# A minibinder against phosphopantetheine adenylyltransferase

The starting design is a 64-residue helical minibinder that sits against phosphopantetheine adenylyltransferase from an unclassified Bdellovibrionales bacterium. Every structure and binding outcome here comes from a model, not a measurement.

Target sequence: MKAILYPGSFDPITKGHIDVILRLRKIFDRVVVLVADSSRKNYYFKNDERIKLIQEALGEQQGIEVRGGQALTVTAAKEEGINLIARSMRTSSDCEHELNLADANKKLKPDIETLFIMADPKFAFISSTLVREIASFRGDTSEFVPENVARALAKKGRV

Starting binder sequence: MNEEEKKEVKKVIREKLKAKGLDEDLKFKIIFEVQLEIVKEFGIKKSEPGLVFYLAHLVWKELQ

In silico complex, binder last:
């Protein structure tokens, strides 16, 4: 059974992230989506909220699991019995950062490999940062994120 | 960006979108390109990249 770990903050998950998850599931029998917190402290949604939003957006999907976890991706991979990490790239500027992360992970756990998947050009320009910015001025996010996420963003903007 | 500035930016966005075409398969790529051109033309200090992207998205819908 081929398995892969797809880590990210997903704050919030976007249609681009959903596309990547579904494409990975076409390749792998088991996709574990790891909702991780990075050094960034000001998350729009709590970790458990992000997990719930992703689960709801994906619906019932065999072979796709959503987990919260520690910041260290290699620890989560070990706990899941997974040696393959998926990372998506949108631009060439992402490449240097992602290569550094892959190198660091490999040093921490030598059995680990990083698979890079290129974002579909249709979605490559939709980022969580863009979505949060649009939400901050009360813009309509419904075309950039799953419907449940758009509703959740609208709710927070009311505060 | 004030309402007068938004109106002017939307006018230029409209012209650029018409020139590039409204290919739905390339929608966000085209919108991203327009956003970059607007930020360049109107200056970084006045630009709010996410707002410009969103304005381009709204104009796209108007042109449908």

Positions up to 64 refer to the binder, and higher numbers to the target. From helix 2, K27 forms a salt bridge with the target's E143, F28 rests on I126 and F144, and K29 and F32 lie against F125. From helix 3, the G50 backbone hydrogen-bonds to E133, L51 meets F137, F53 covers L130 and F144, and H57 lies against E143 and F144. Y54 spans I134, F137, G139 and D140, hydrogen-bonding to the D140 backbone.

## Around the target's F125 and L130

Round 1 combines D25E and F32G. D25, in a loop, grazes the target's K122, while F32 presses on F125. The complex with this variant is predicted to bind more tightly than the starting one, making it the best design so far. E25 still only grazes K122, and G32 hardly reaches F125. L36 now rests on that ring, while K29 eases away. Removing the bulky phenylalanine may let helix 2 settle differently, though neither mutation is tested alone.

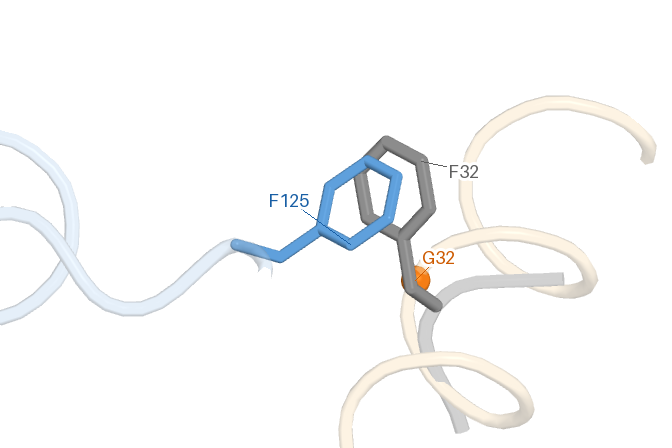
F32G beside the target's F125, with the old side chain in gray, the new one in orange and target residues in blue. Here and below, any dashes link polar atoms that lie close in one sampled model; some don't hold up in repeat predictions, and the text doesn't count them.

Round 2 pairs E25D with F53Y. E25 lightly touches K122, and F53 lies on L130 and F144. The variant is predicted to be a far weaker binder than the best design so far. The model cannot place it reliably. Aspartate at 25 was compatible with the starting complex, so suspicion falls on the tyrosine, whose hydroxyl may be unwelcome in a nonpolar site.

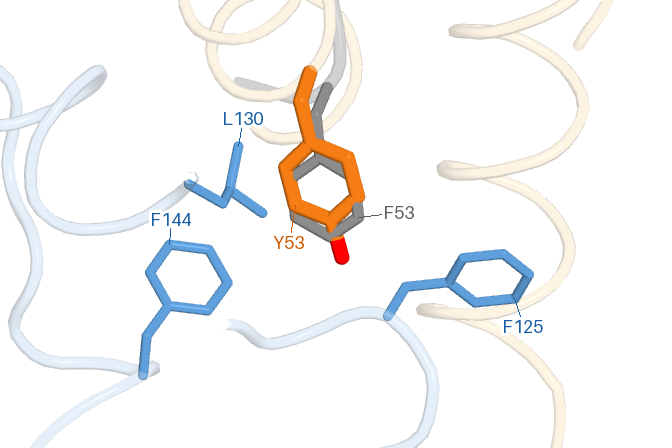
F53Y with the target's F125, L130 and F144.

Round 3 tries E33D and G50N. E33 brushes F125, and G50 now sits just within reach of L130, E133, I134 and F137. The predicted effect on binding is a large impairment, and no trustworthy pose emerges. Glycine often allows helices to approach closely, so asparagine may crowd this spot, although E33D could contribute.

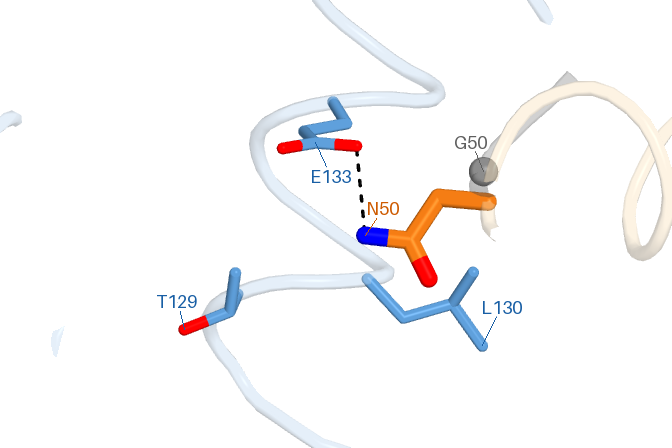
G50N with the target's T129, L130 and E133.

Round 4 makes K29E and L36D. K29 skims P121, A124 and F125, while L36 rests on F125. In simulations, the variant is predicted to bind less favorably than the best design so far. E29 keeps only a faint touch on F125, and D36 has no lasting target contact. A short, charged side chain is probably a poor substitute for leucine against an aromatic ring, but the charge reversal at 29 may also matter.

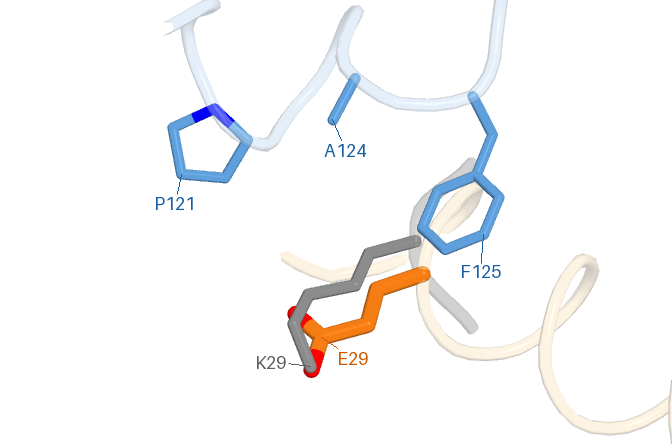
K29E with the target's P121, A124 and F125.

Round 5 combines L26F with F53Y. L26, in the loop, just reaches P121, and F53 covers L130 and F144. Set against the best design so far, the variant has inferior predicted binding. F26 rests on P121, Y53 keeps the phenylalanine's partners, and F28 gains contact with E143. These contacts do not explain the loss. Still, both variants carrying Y53 fare worse, which suggests a cost for placing a hydroxyl here.

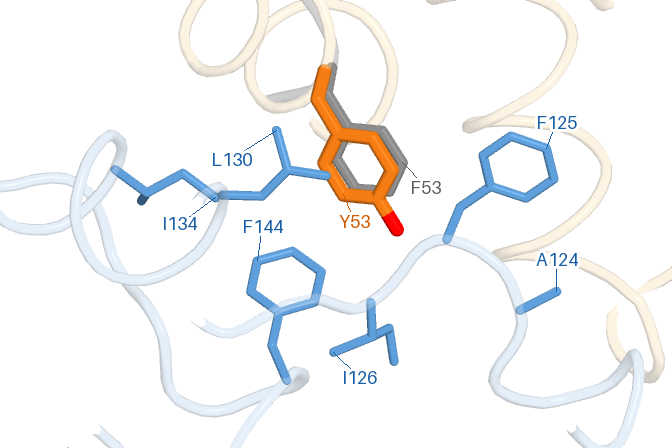
F53Y with the target's A124, F125, I126, L130, I134 and F144.

## Helix 3 and the surface from E133 to F144

Round 6 brings L51V and H57N. L51 leans on F137, and H57 on E143 and F144. The new complex is predicted to bind less tightly than the best design so far. V51 still meets F137, while N57 hydrogen-bonds to E143 and stays against F144. Both side chains are smaller, so they may cover the target's rings less well, a loss the new hydrogen bond apparently cannot offset.

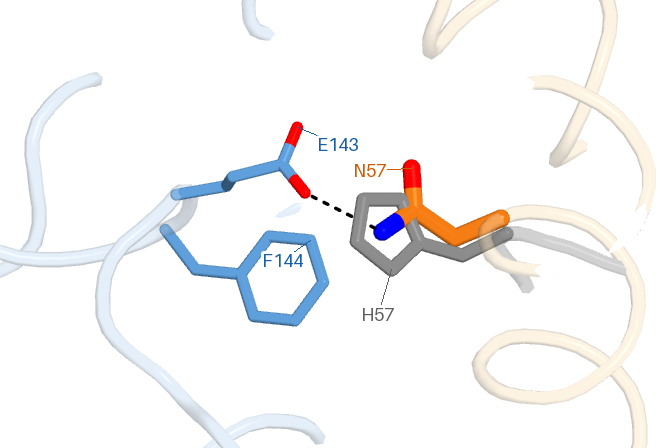
H57N with the target's E143 and F144.

Round 7 tests K27Q and F53I. K27 makes the salt bridge to E143, and F53 sits on L130 and F144. This variant is expected to be a much weaker binder than the best design so far. Its position on the target is uncertain. Glutamine removes the positive charge, and branched isoleucine lacks phenylalanine's broad, flat face. Either change could be responsible.

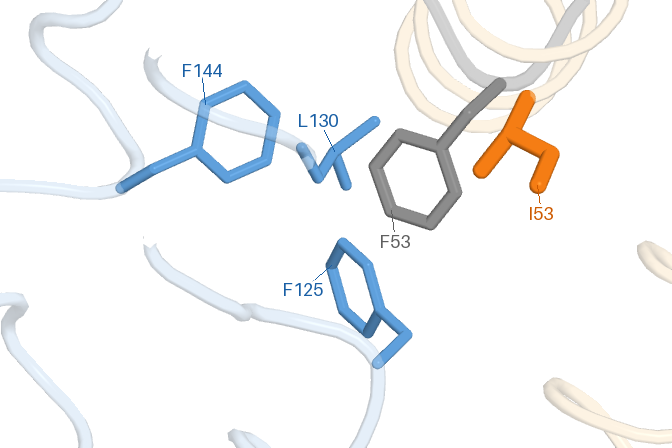
F53I with the target's F125, L130 and F144.

Round 8 introduces G50R and L51Y. G50 lies close to L130, E133, I134 and F137, and L51 contacts F137. The computed verdict is a probable impairment. The binder adopts a different pose, in which Y51 merely brushes L99. R50 lies along L99, A102, K106 and F116, forms salt bridges with D103 and E113, and makes a backbone hydrogen bond with T114, but sits near the like charge of K106. The larger residues may not fit the original site, and new salt bridges elsewhere need not mean better predicted binding.

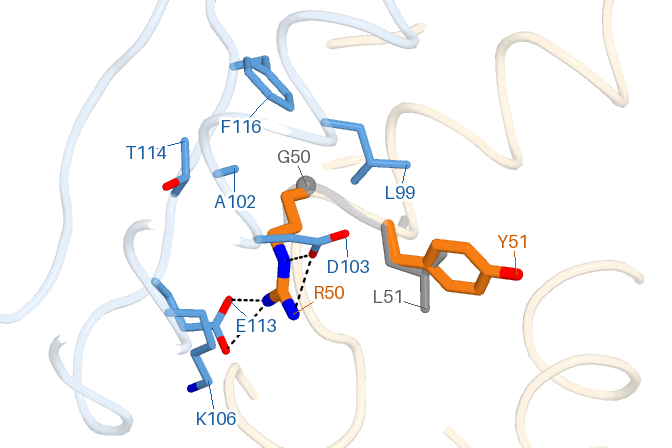
G50R and L51Y, with the old binder laid onto the new pose, beside the target's L99, A102, D103, K106, E113, T114 and F116.

Round 9 pairs P49F with H57F. P49 has no persistent target contact, while H57 lies on E143 and F144. In simulations, the variant is predicted to bind more favorably than the best design so far, and both mutations are carried forward. F49 just touches E133, and F57 keeps the histidine's partners. A larger, less polar ring plausibly suits F144, though replacing proline could also alter the backbone of helix 3.

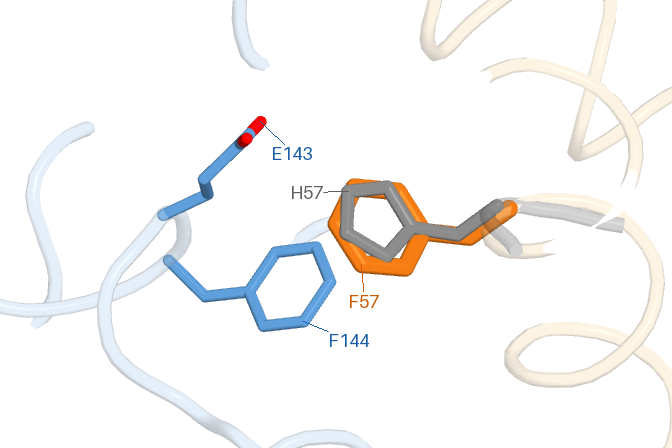
H57F with the target's E143 and F144.

Round 10 combines G50R and Y54H. The G50 backbone is again hydrogen-bonded to E133, and Y54 spans I134, F137, G139 and D140, bonding to the D140 backbone. Compared with the best design so far, predicted binding is far inferior. No reliable complex is found. Arginine may again be too large at 50, while the shorter histidine probably cannot reproduce tyrosine's reach.

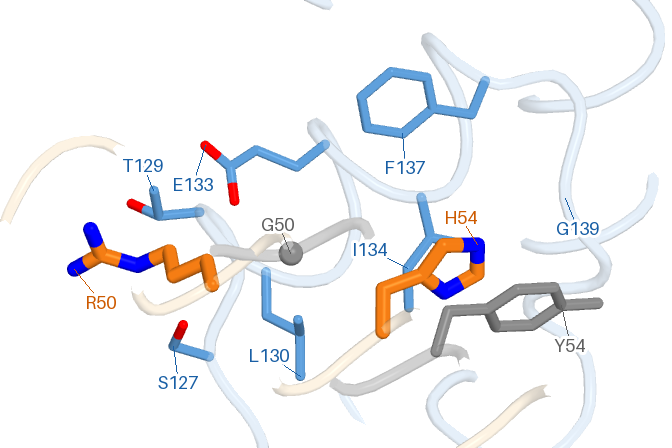
Y54H and G50R with the target's S127, T129, L130, E133, I134, F137 and G139.

Round 11 makes G50A and F57Y. G50 offers its backbone to E133, and F57 rests on E143 and F144. The resulting complex is predicted to bind more tightly than the best design so far, and takes its place. A50 now nestles against E133, while Y57 keeps the ring contacts and adds a hydrogen bond to E143. Alanine favors helix formation, and its methyl group may fit where asparagine and arginine seem too large. This round cannot divide the credit between the two mutations.

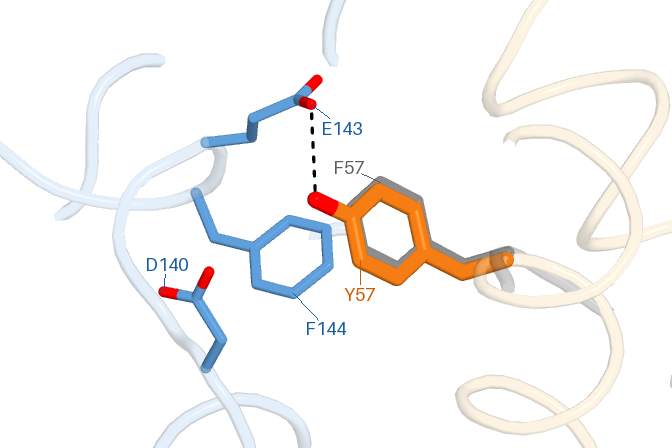
F57Y with the target's D140, E143 and F144.

Round 12 tries L51Q and Y54G. Both original residues contact F137, and Y54 also reaches I134, G139 and D140. The variant is modelled as a far weaker binder than the best design so far, with no dependable placement. Deleting the tyrosine side chain and making its neighbor polar likely strips away much of the nonpolar cover over F137 and I134.

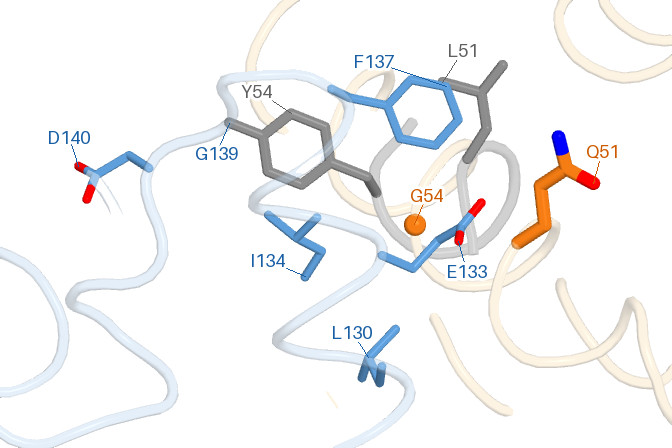
Y54G and L51Q with the target's L130, E133, I134, F137, G139 and D140.

## The edges near the target's E143 and P121

Round 13 pairs Y57F with K61I. Y57 hydrogen-bonds to E143 and lies against it and F144, while K61 grazes D140 and E143. The predicted effect is a large impairment. F57 retains the ring contacts without the hydrogen bond, and I61 makes no sustained target contact. Lysine's charge may complement these acidic residues even without a close salt bridge, but the contact changes look modest for so large a drop.

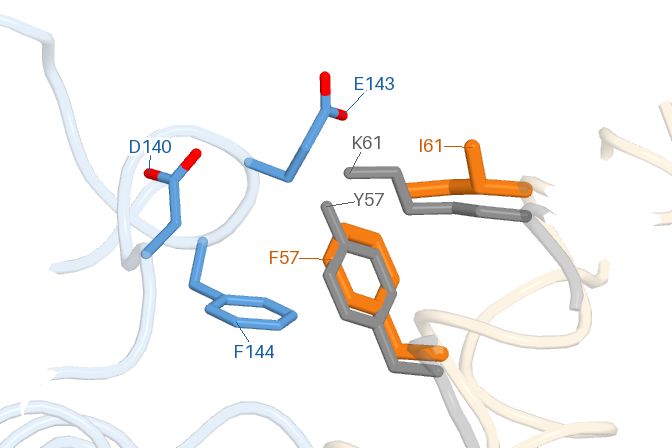
Y57F and K61I with the target's D140, E143 and F144.

Round 14 combines A19E with Y57F. A19, in helix 1, has no regular target contact, and Y57 meets E143 and F144. In simulations, the variant is expected to bind about as favorably as the best design so far, which is retained. E19 stays clear of the target, and F57 again lacks the hydrogen bond. Unless A19E compensates, the hydroxyl contributes little. That points to K61I as the main problem in round 13, and hints that G50A mattered in round 11.

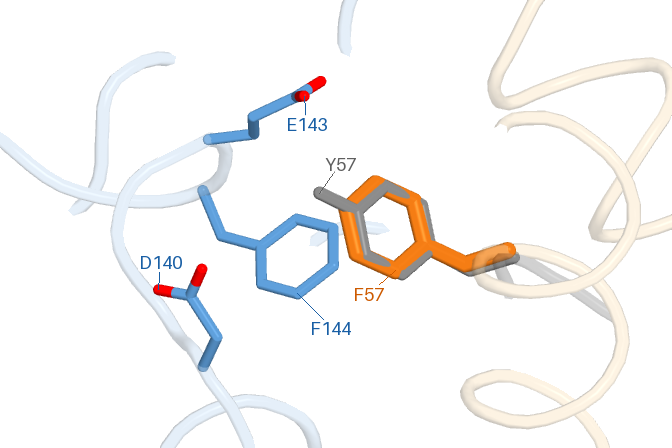
Y57F with the target's D140, E143 and F144.

Round 15 tests E33Q and K61M. E33 brushes F125, and K61 lightly touches D140 and E143. Against the best design so far, the variant's computed binding is inferior. Q33 loses its light contact, M61 only skims E143, and Y57 no longer hydrogen-bonds to E143. Both uncharged replacements at 61 thus accompany losses, supporting a role for the lysine's charge, although E33Q may share responsibility.

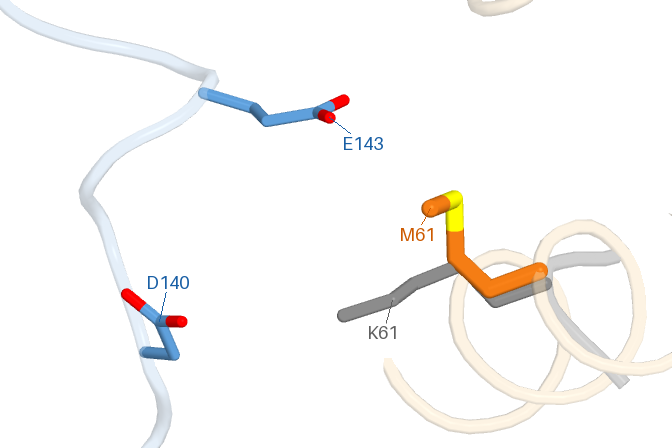
K61M with the target's D140 and E143.

Round 16 makes L26M and F28M. L26 now has no consistent target contact, and F28 rests on I126 and F144. The complex is predicted to bind about as tightly as the best design so far, so neither mutation is kept. M26 meets P121, and M28 adds K122 and F123 to the phenylalanine's partners. Backbone hydrogen bonds link E25 with K122 and K29 with P121, and K29 also leans on P121. Flexible methionine may trade the ring's snug fit for wider reach, leaving no net gain.

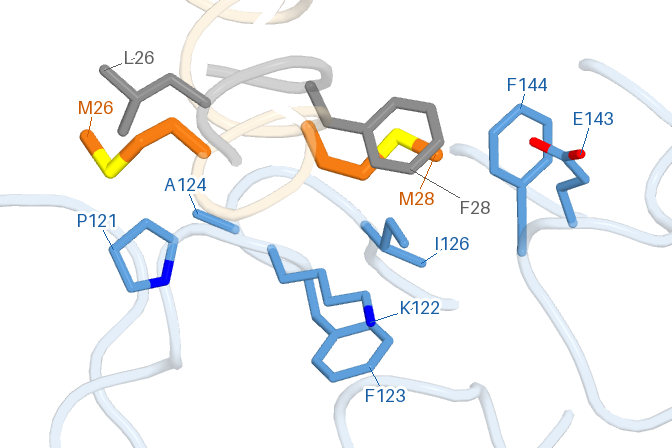
F28M and L26M with the target's P121, K122, F123, A124, I126, E143 and F144.

## What this target wants from a binder

The best design overall comes from round 11 and carries D25E, F32G, P49F, G50A and H57Y. Its interface is confidently modelled, and its predicted binding is far better than that of the starting design.

Final binder sequence: MNEEEKKEVKKVIREKLKAKGLDEELKFKIIGEVQLEIVKEFGIKKSEFALVFYLAYLVWKELQ

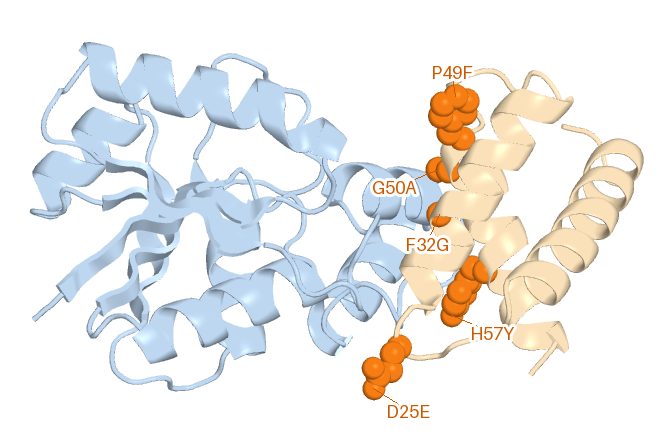
The final complex, with the target in pale blue, the binder in pale orange and side chains that differ from the start as orange spheres.

The predictions favor a nonpolar and aromatic core, though paired mutations make each individual preference an inference. On helix 3, they favor F53 against the target's F125, L130 and F144, L51 on F137, and Y54 across I134, F137 and G139, hydrogen-bonded to the D140 backbone. Position 57 suits phenylalanine or tyrosine against E143 and F144. Position 50, beside E133, suits a small residue, with alanine in the best design.

On helix 2, they favor leucine at 36 against F125, where a ring at 32 appears unnecessary, and a large nonpolar residue at 28 against I126 and F144. At the acidic edge formed by D140 and E143, they favor keeping K27 and K61.

The changes to avoid, by these predictions, are bulk at 50, tyrosine or isoleucine at 53, smaller or more polar residues at 51 and 54, aspartate at 36, and loss of the positive charges near E143.